How do you grip a surface that is both greasy and charged? This site on the bacterial ribonuclease VapC mixes tryptophans and leucines with acidic side chains, so a binder has to cover the hydrocarbon without leaving buried polar groups unpaired. Every structure and binding effect here comes from computer prediction, with no bench measurement behind it.

The target sequence: MRFLIDTCVVAEWKRQRPEPAVLDWLDTLEREDMAFSILTVGELSKGILRLPEGPRRDELQAWLQELRDLYAPQILPLLFPEVEAWAEISAAAERNGTPVAAIDGLLAGTARAHGLTVATRNTVDFLPTGVPLFDPWTGAWHNR

The starting minibinder, 75 residues long: PLPNLSAEELYRRFSAFVERYARVRSEEEKERLARELDELFEAAGGVAAFAEAVESRGFPHRIVRRLFFRFGFRR

The predicted pose of the binder on its target:
Amino acid sequence: MRFLIDTCVVAEWKRQRPEPAVLDWLDTLEREDMAFSILTVGELSKGILRLPEGPRRDELQAWLQELRDLYAPQILPLLFPEVEAWAEISAAAERNGTPVAAIDGLLAGTARAHGLTVATRNTVDFLPTGVPLFDPWTGAWHNR
Amino acid sequence: PLPNLSAEELYRRFSAFVERYARVRSEEEKERLARELDELFEAAGGVAAFAEAVESRGFPHRIVRRLFFRFGFRR
């Protein structure tokens, strides 16, 4: 595993007209290069559940279940290693006066615990965490 | 409970599908191909079973992944 894939990247891959740079980057990854947080699965589920009940919501729920089945070994938990890394990251960021949103901090903790780079468009939100970042829209790396 | 296609038959049908997909130019053709892909996934018993069947026979995961994100369960 090399990258922890943020929700915005998964959403981009699903779009009708995704950014070509993001798709081209996806094509460079082996199956084993990809990891997802259980939080990312939860965020996708939340977004789907906000839709009105009906065929569209049902289709997306089925798609999310297929994503979970296809990538089951790549979905990382929130257990002691991830939460302890989150605690270290969050405490350091707060001491520096740059607190991080809870979800972003937990994602960064997961990346730290597994030695991963966070792949996200929202690199500014993650900068205070000190974890390695990659923006597939621009090709930019941070905290390397 | 309908019978699933064999891995060999899934591989052959997916190979033909990928060739046709490479030539697709219109949104109407993409919609037809999306329905055909969904039928292949169903015939395998789901996308994970489909992926196992075709990738174990040599299809690159990147192709399965790209089609899953682009077409799976589109409406």

Each round mutates the incumbent, the best binder so far, and is judged against it.

## Round 1: G72R

G72, in binder helix 4, only grazes target K14 and W63. G72R seems to diminish predicted affinity. The arginine forms a salt bridge with target E66, but binder V47, R65 and F68 lose some packing, which may outweigh the gain.

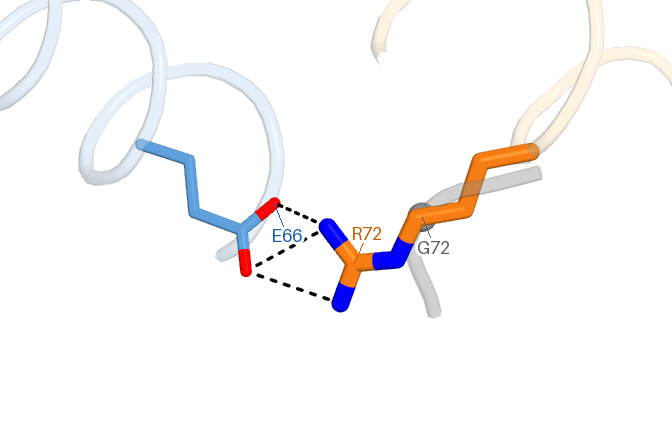
G72R near target E66, with the old binder overlaid on the new pose: old side chain gray, new one orange, target residues blue. The close-ups each come from a single predicted structure, whose polar contacts are dashed; the text counts only contacts that most of the models share.

## Round 2: R70G

R70, also in helix 4, rests against target P18. In the R70G variant, the binder's modelled hold is far weaker. No reliable pose emerges, perhaps because glycine both removes the contact and loosens the helix.

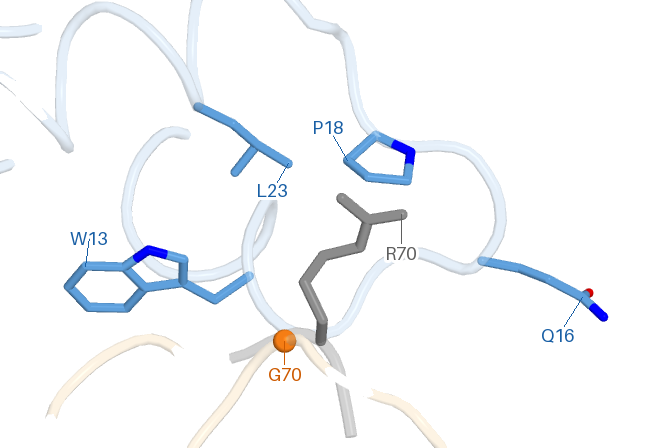
R70G with target W13, Q16, P18 and L23.

## Round 3: R65M

Helix 4's R65 hydrogen-bonds to the target backbone at L26 and L29 and lies against L26, M34 and Y71. Against the incumbent, R65M is predicted to bind far worse. Its placement becomes uncertain, plausibly because methionine's side chain cannot donate those hydrogen bonds.

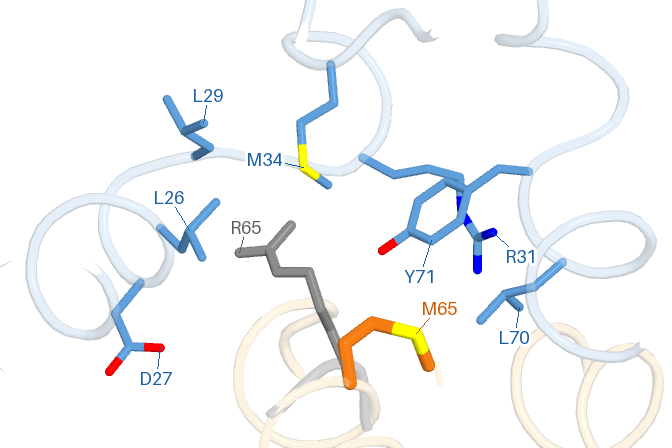
R65M among target L26, L29, M34 and Y71.

## Round 4: F68Y+G72F+R74E+R75K

In helix 4, F68 touches target W63, E66, L67 and L70, while G72 and the tail's R74 and R75 merely skim the surface. This variant is one to drop, with far worse computed binding. It has no convincing pose, and no single mutation can be blamed.

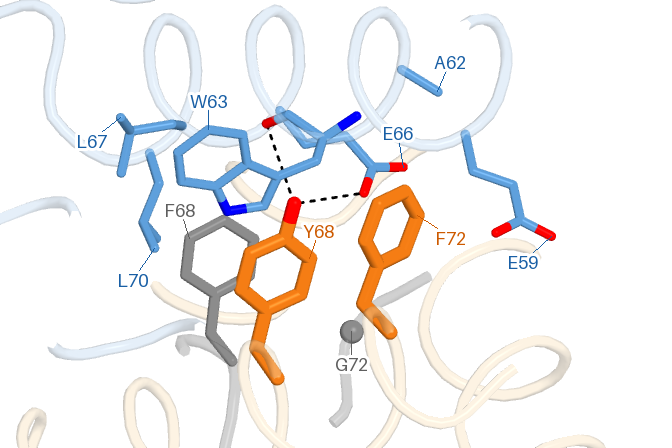
F68Y and G72F near target W63, E66, L67 and L70.

## Round 5: R32A+R65K+G72R

R32, in helix 2, has no lasting target contact, R65 holds the backbone of target L26 and L29, and G72 hardly reaches the surface. The trio is expected to raise affinity, and becomes the incumbent.

The pose shifts. K65 keeps the backbone bonds and nestles against target W13, L29 and M34, while R72 pairs with target E66. Binder H61 and R62 gain backbone hydrogen bonds to target E30, though V47 and F68 shed some packing. G72R hurt alone, so either its effect depends on context or its companions compensate.

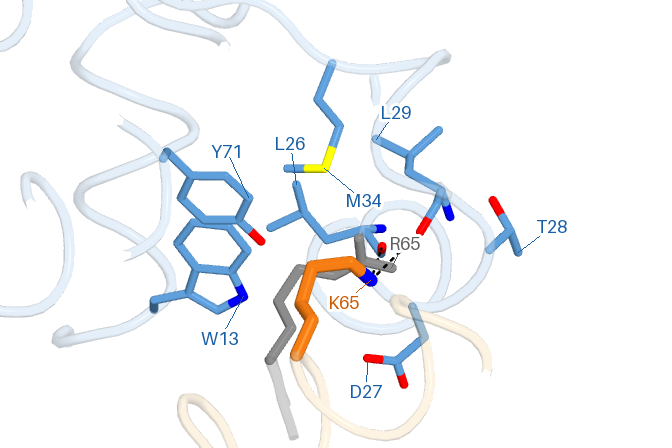
R65K among target W13, L26, L29 and M34.

## Round 6: F59I

F59 sits in the loop before helix 4, without a steady target partner. The predicted verdict on F59I is essentially unchanged binding, so F59 stays. Isoleucine finds no partner either, and a new bond from binder K65 to target D27's backbone brings no evident benefit.

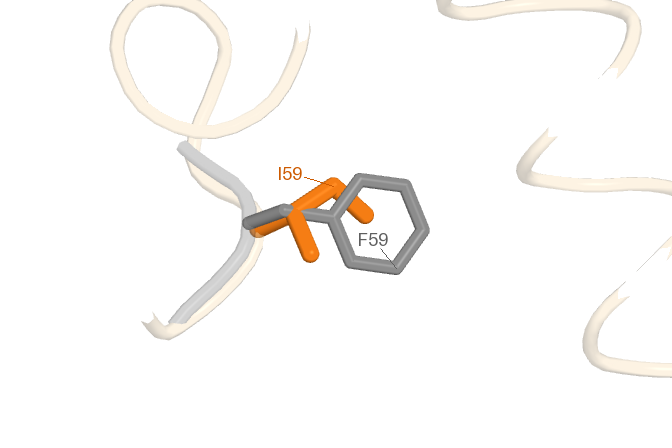
F59I, with no target residue close enough to draw.

## Round 7: R62K+R70Y+R74E

In helix 4, R62 forms a salt bridge with target E30, and R70 now pairs with target D24 and D27. R74 has no stable contact. The combination seems to diminish predicted affinity sharply. K62 only brushes target D27, while Y70 meets target P18 and L23. The lost salt bridges are a likely cause.

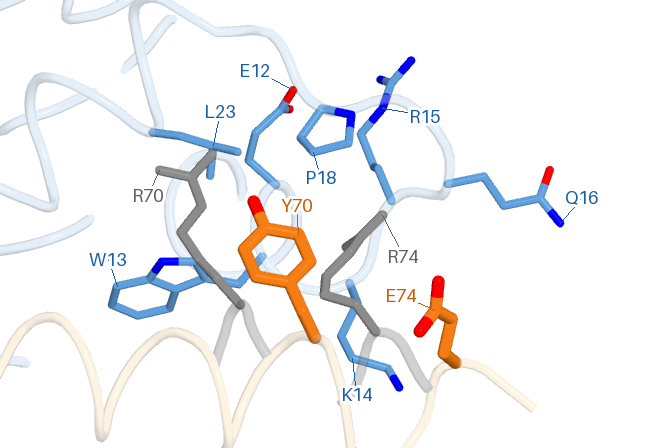
R70Y and R74E near target W13, R15, P18 and L23.

## Round 8: V47P+H61E+K65R+R70G

Helix 3's V47 touches target E66, and helix 4's H61 meets target E30, R31 and Y71. K65 supplies its backbone bonds and R70 its salt bridges. In this variant, the computed hold is far weaker. No dependable pose results, and putting proline and glycine into helices may contribute.

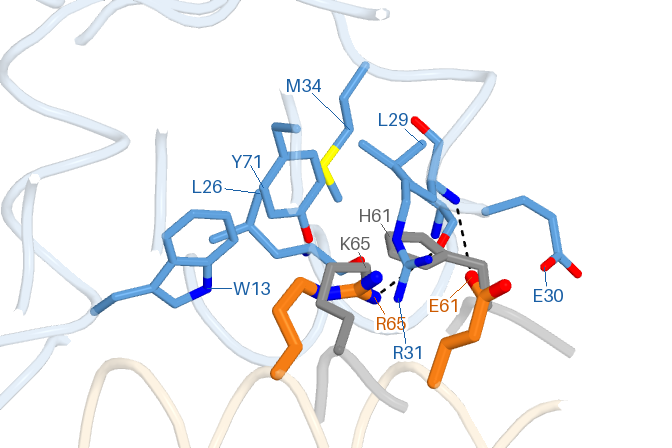
K65R and H61E near target L26, L29, E30, R31 and Y71.

## Round 9: V47Y+P60Y+F73Y+R74E

V47 contacts target E66, and helix 4's F73 contacts target W63. In the loops, P60 grazes target E30 and R74 is unengaged. Compared with the incumbent, predicted binding is much worse. The tyrosines might crowd the interface, but without a trustworthy pose that remains a guess.

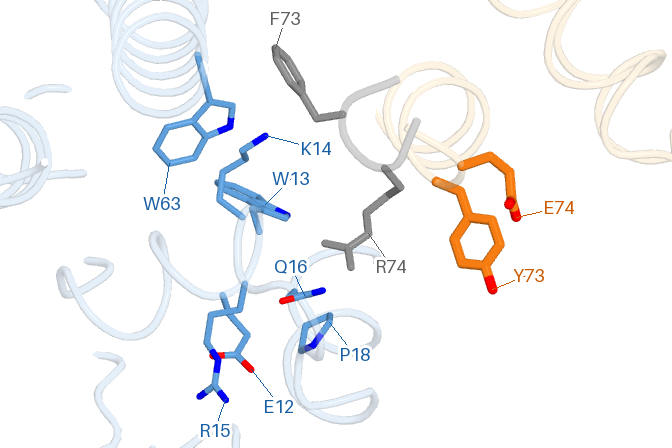
F73Y and R74E, overlaid on the earlier design's pose, near target W13, K14 and W63.

## Round 10: A48F+R62H+F73I

Helix 3's A48 sits against target D69, R62 pairs with target E30, and F73 leans on target W63. This variant is a drop, predicted to bind far worse. Its position is unresolved. Mostly neutral histidine is probably a poor substitute in a salt bridge, though the other mutations could matter too.

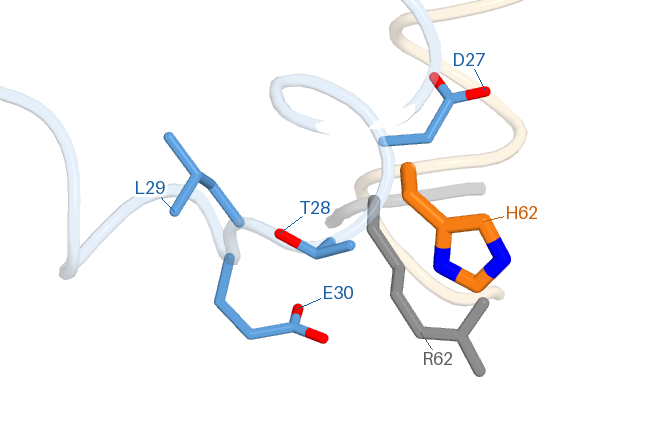
R62H beside target D27, T28, L29 and E30.

## Round 11: K65R

K65 tucks against target W13, L29 and M34 while bonding to the backbone. Restoring arginine is expected to lower affinity greatly. The backbone bonds survive, but packing against target L29 goes, as do the backbone hydrogen bonds from binder H61 and R62 to target E30. Lysine's smaller tip apparently lets those neighbors settle in, suggesting it mattered in round 5.

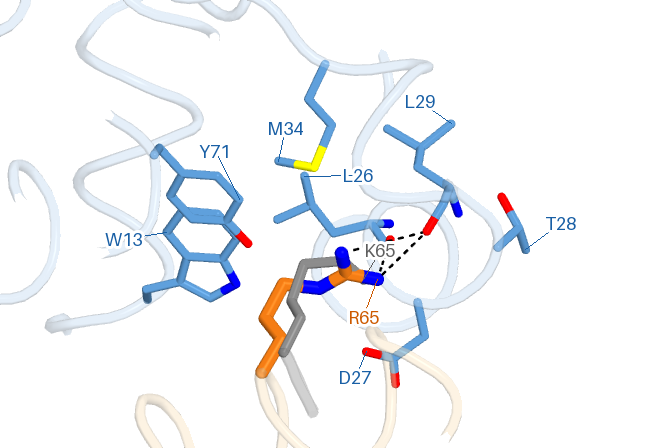
K65R among target W13, L26, L29 and M34.

## Round 12: N4P

N4, in the binder's opening loop, makes no sustained target contact. The computed verdict on N4P is improved binding, and it is carried forward. Proline makes no such contact either. It might stiffen the loop, but the contacts do not explain the gain.

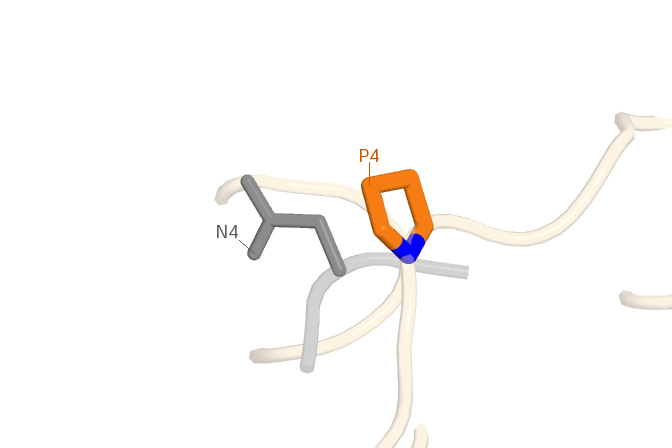
N4P, with no target residue near enough to show.

## Round 13: R62H+K65R+R74N

R62 engages target T28 and E30, K65 keeps its usual partners, and R74 now bonds to the backbone of target W13 and R15. These mutations seem to diminish modelled affinity severely. H62 touches target D27 instead, N74 barely reaches target Q16, and binder H61 lets go of target E30. K65R alone was costly, so it could explain much of this.

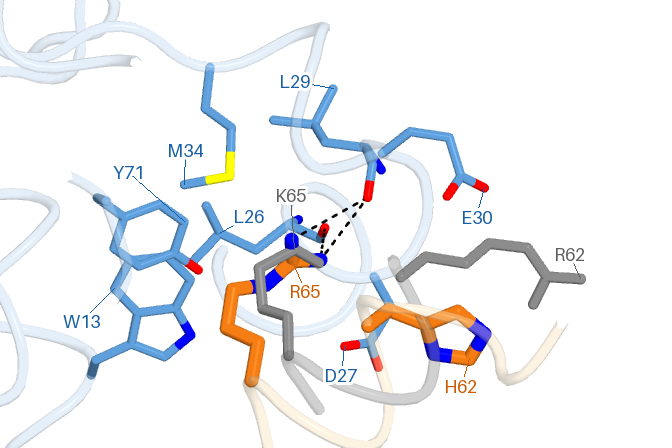
K65R and R62H near target W13, D27, L29 and E30.

## Round 14: A48D+F68A+R70T

A48 touches target D69, F68 covers target L70, and R70 pairs with target D24 and D27. In this variant, the predicted hold is far weaker. No credible pose is found. Repulsion between aspartates, lost hydrophobic cover and missing salt bridges are all candidate causes.

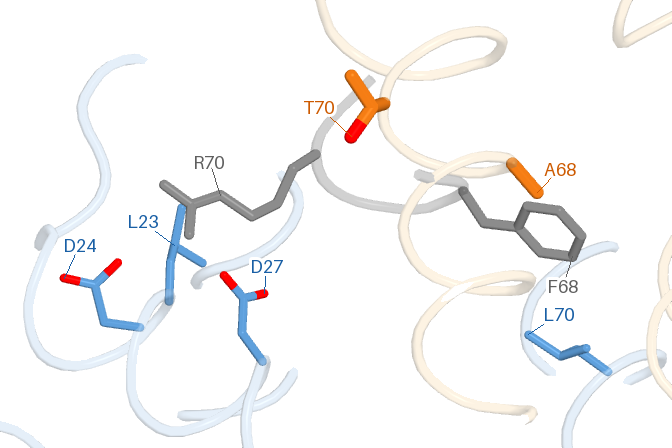
R70T and F68A, overlaid on the earlier design's pose, with target L23, D24, D27 and L70.

## Round 15: F71I

F71 lies in helix 4 but has no persistent target contact. Set against the incumbent, F71I is computed to bind worse. Isoleucine is equally unengaged, yet binder R74 loses its bond to target W13's backbone, hinting at an indirect effect on the tail.

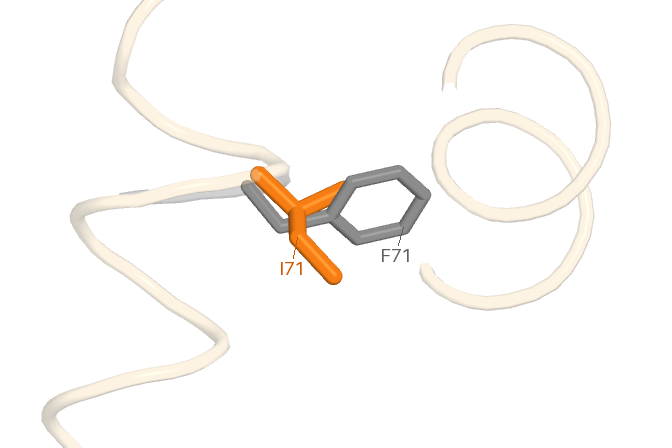
F71I, with no target residue within drawing range.

## Round 16: K65R

With P4 now in place, K65 still contacts target W13, L26, L29 and M34. The K65R variant is another drop, with far worse predicted binding. Binder F73 picks up target K14, but binder H61 and E55 lose contacts with target E30 and R31, respectively. Arginine again appears to unseat its neighbors.

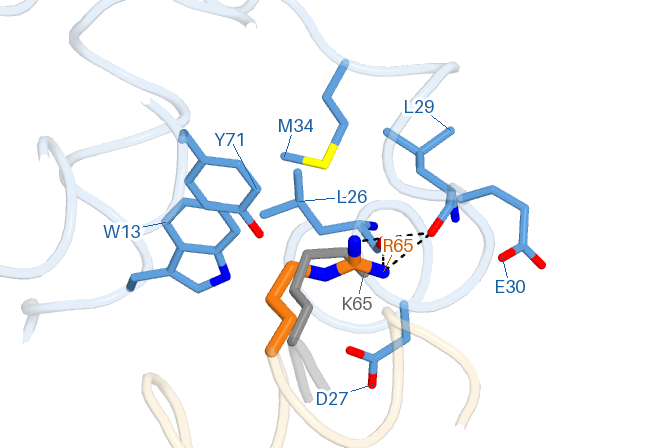
K65R with target W13, L26, L29, E30 and M34.

## Round 17: F73V

F73 touches target W63 and E66 and makes a backbone hydrogen bond to target K14. F73V is expected to leave affinity roughly intact, and the incumbent stays. Valine lies against target K14 and W63, so an aromatic ring looks dispensable here.

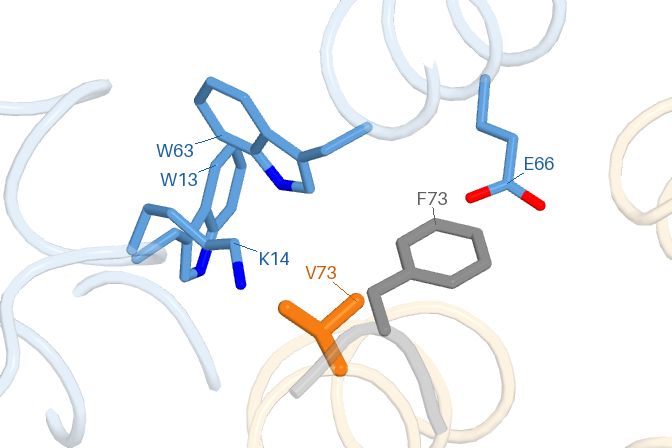
F73V beside target W13, K14, W63 and E66.

## Round 18: R20K+A22P+K30R+D38E

R20 and A22 in helix 1, and K30 and D38 in helix 2, all lack steady target contacts. The predicted verdict is improved binding, making this the incumbent. The replacements stay off the interface, but binder R75 takes over from R74, bonding to the backbone of target W13, K14 and R15. That may help, although the contacts reveal neither which mutation is responsible nor how.

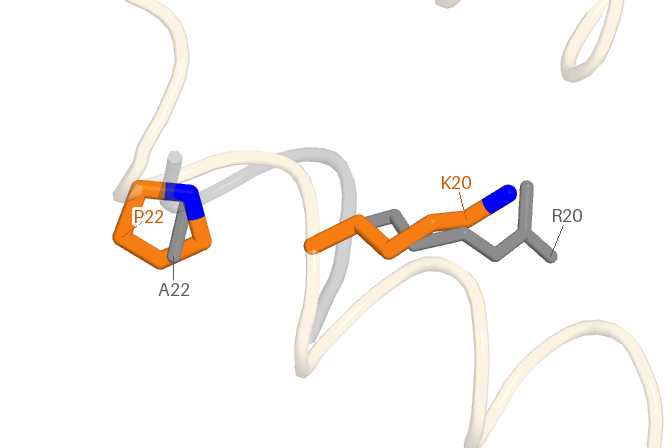
R20K and A22P, with no target residue close enough to appear.

## What the target wants

The best design is round 18's, carrying N4P+R20K+A22P+K30R+R32A+D38E+R65K+G72R. It is predicted to bind far better than the start, with a confidently modelled interface.

Its sequence: PLPPLSAEELYRRFSAFVEKYPRVRSEEEREALARELEELFEAAGGVAAFAEAVESRGFPHRIVKRLFFRFRFRR

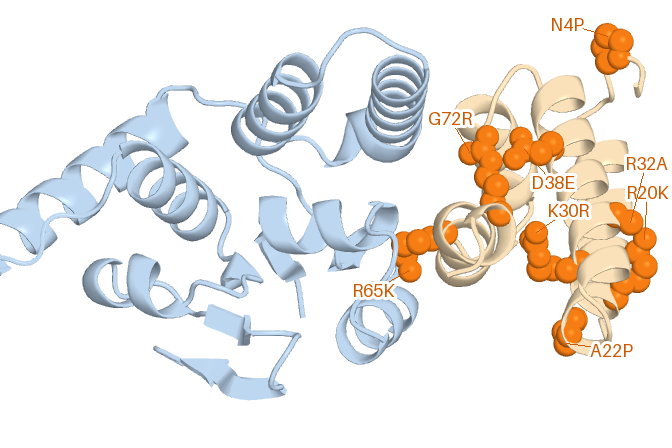
The final complex, with the target pale blue, the binder pale orange and side chains that differ from the start as orange spheres.

The predictions favor a binder whose helix 4 combines hydrophobic and positive side chains. Binder F68, F69 and F73 together cover target W13, W63, L67, L70 and Y71, with valine an acceptable alternative at 73. Arginines at 62, 66, 70 and 72 pair with target E30, D27, D24/D27 and E66, respectively, although R72 was unfavorable alone. Binder H61 hydrogen-bonds to target E30 and Y71, and R75 holds the target backbone. Helix 3 adds the compact V47 and A48, plus E55 opposite target R31.

The clearest predicted preference is at binder position 65: a slender hydrogen-bond donor, with lysine well ahead of arginine in the later designs. The predictions argue against methionine there, glycine at 70, isoleucine at 71, and combinations that remove R62 or R70. They also favor attention to positions away from the interface, where mutations can improve computed binding without touching the target.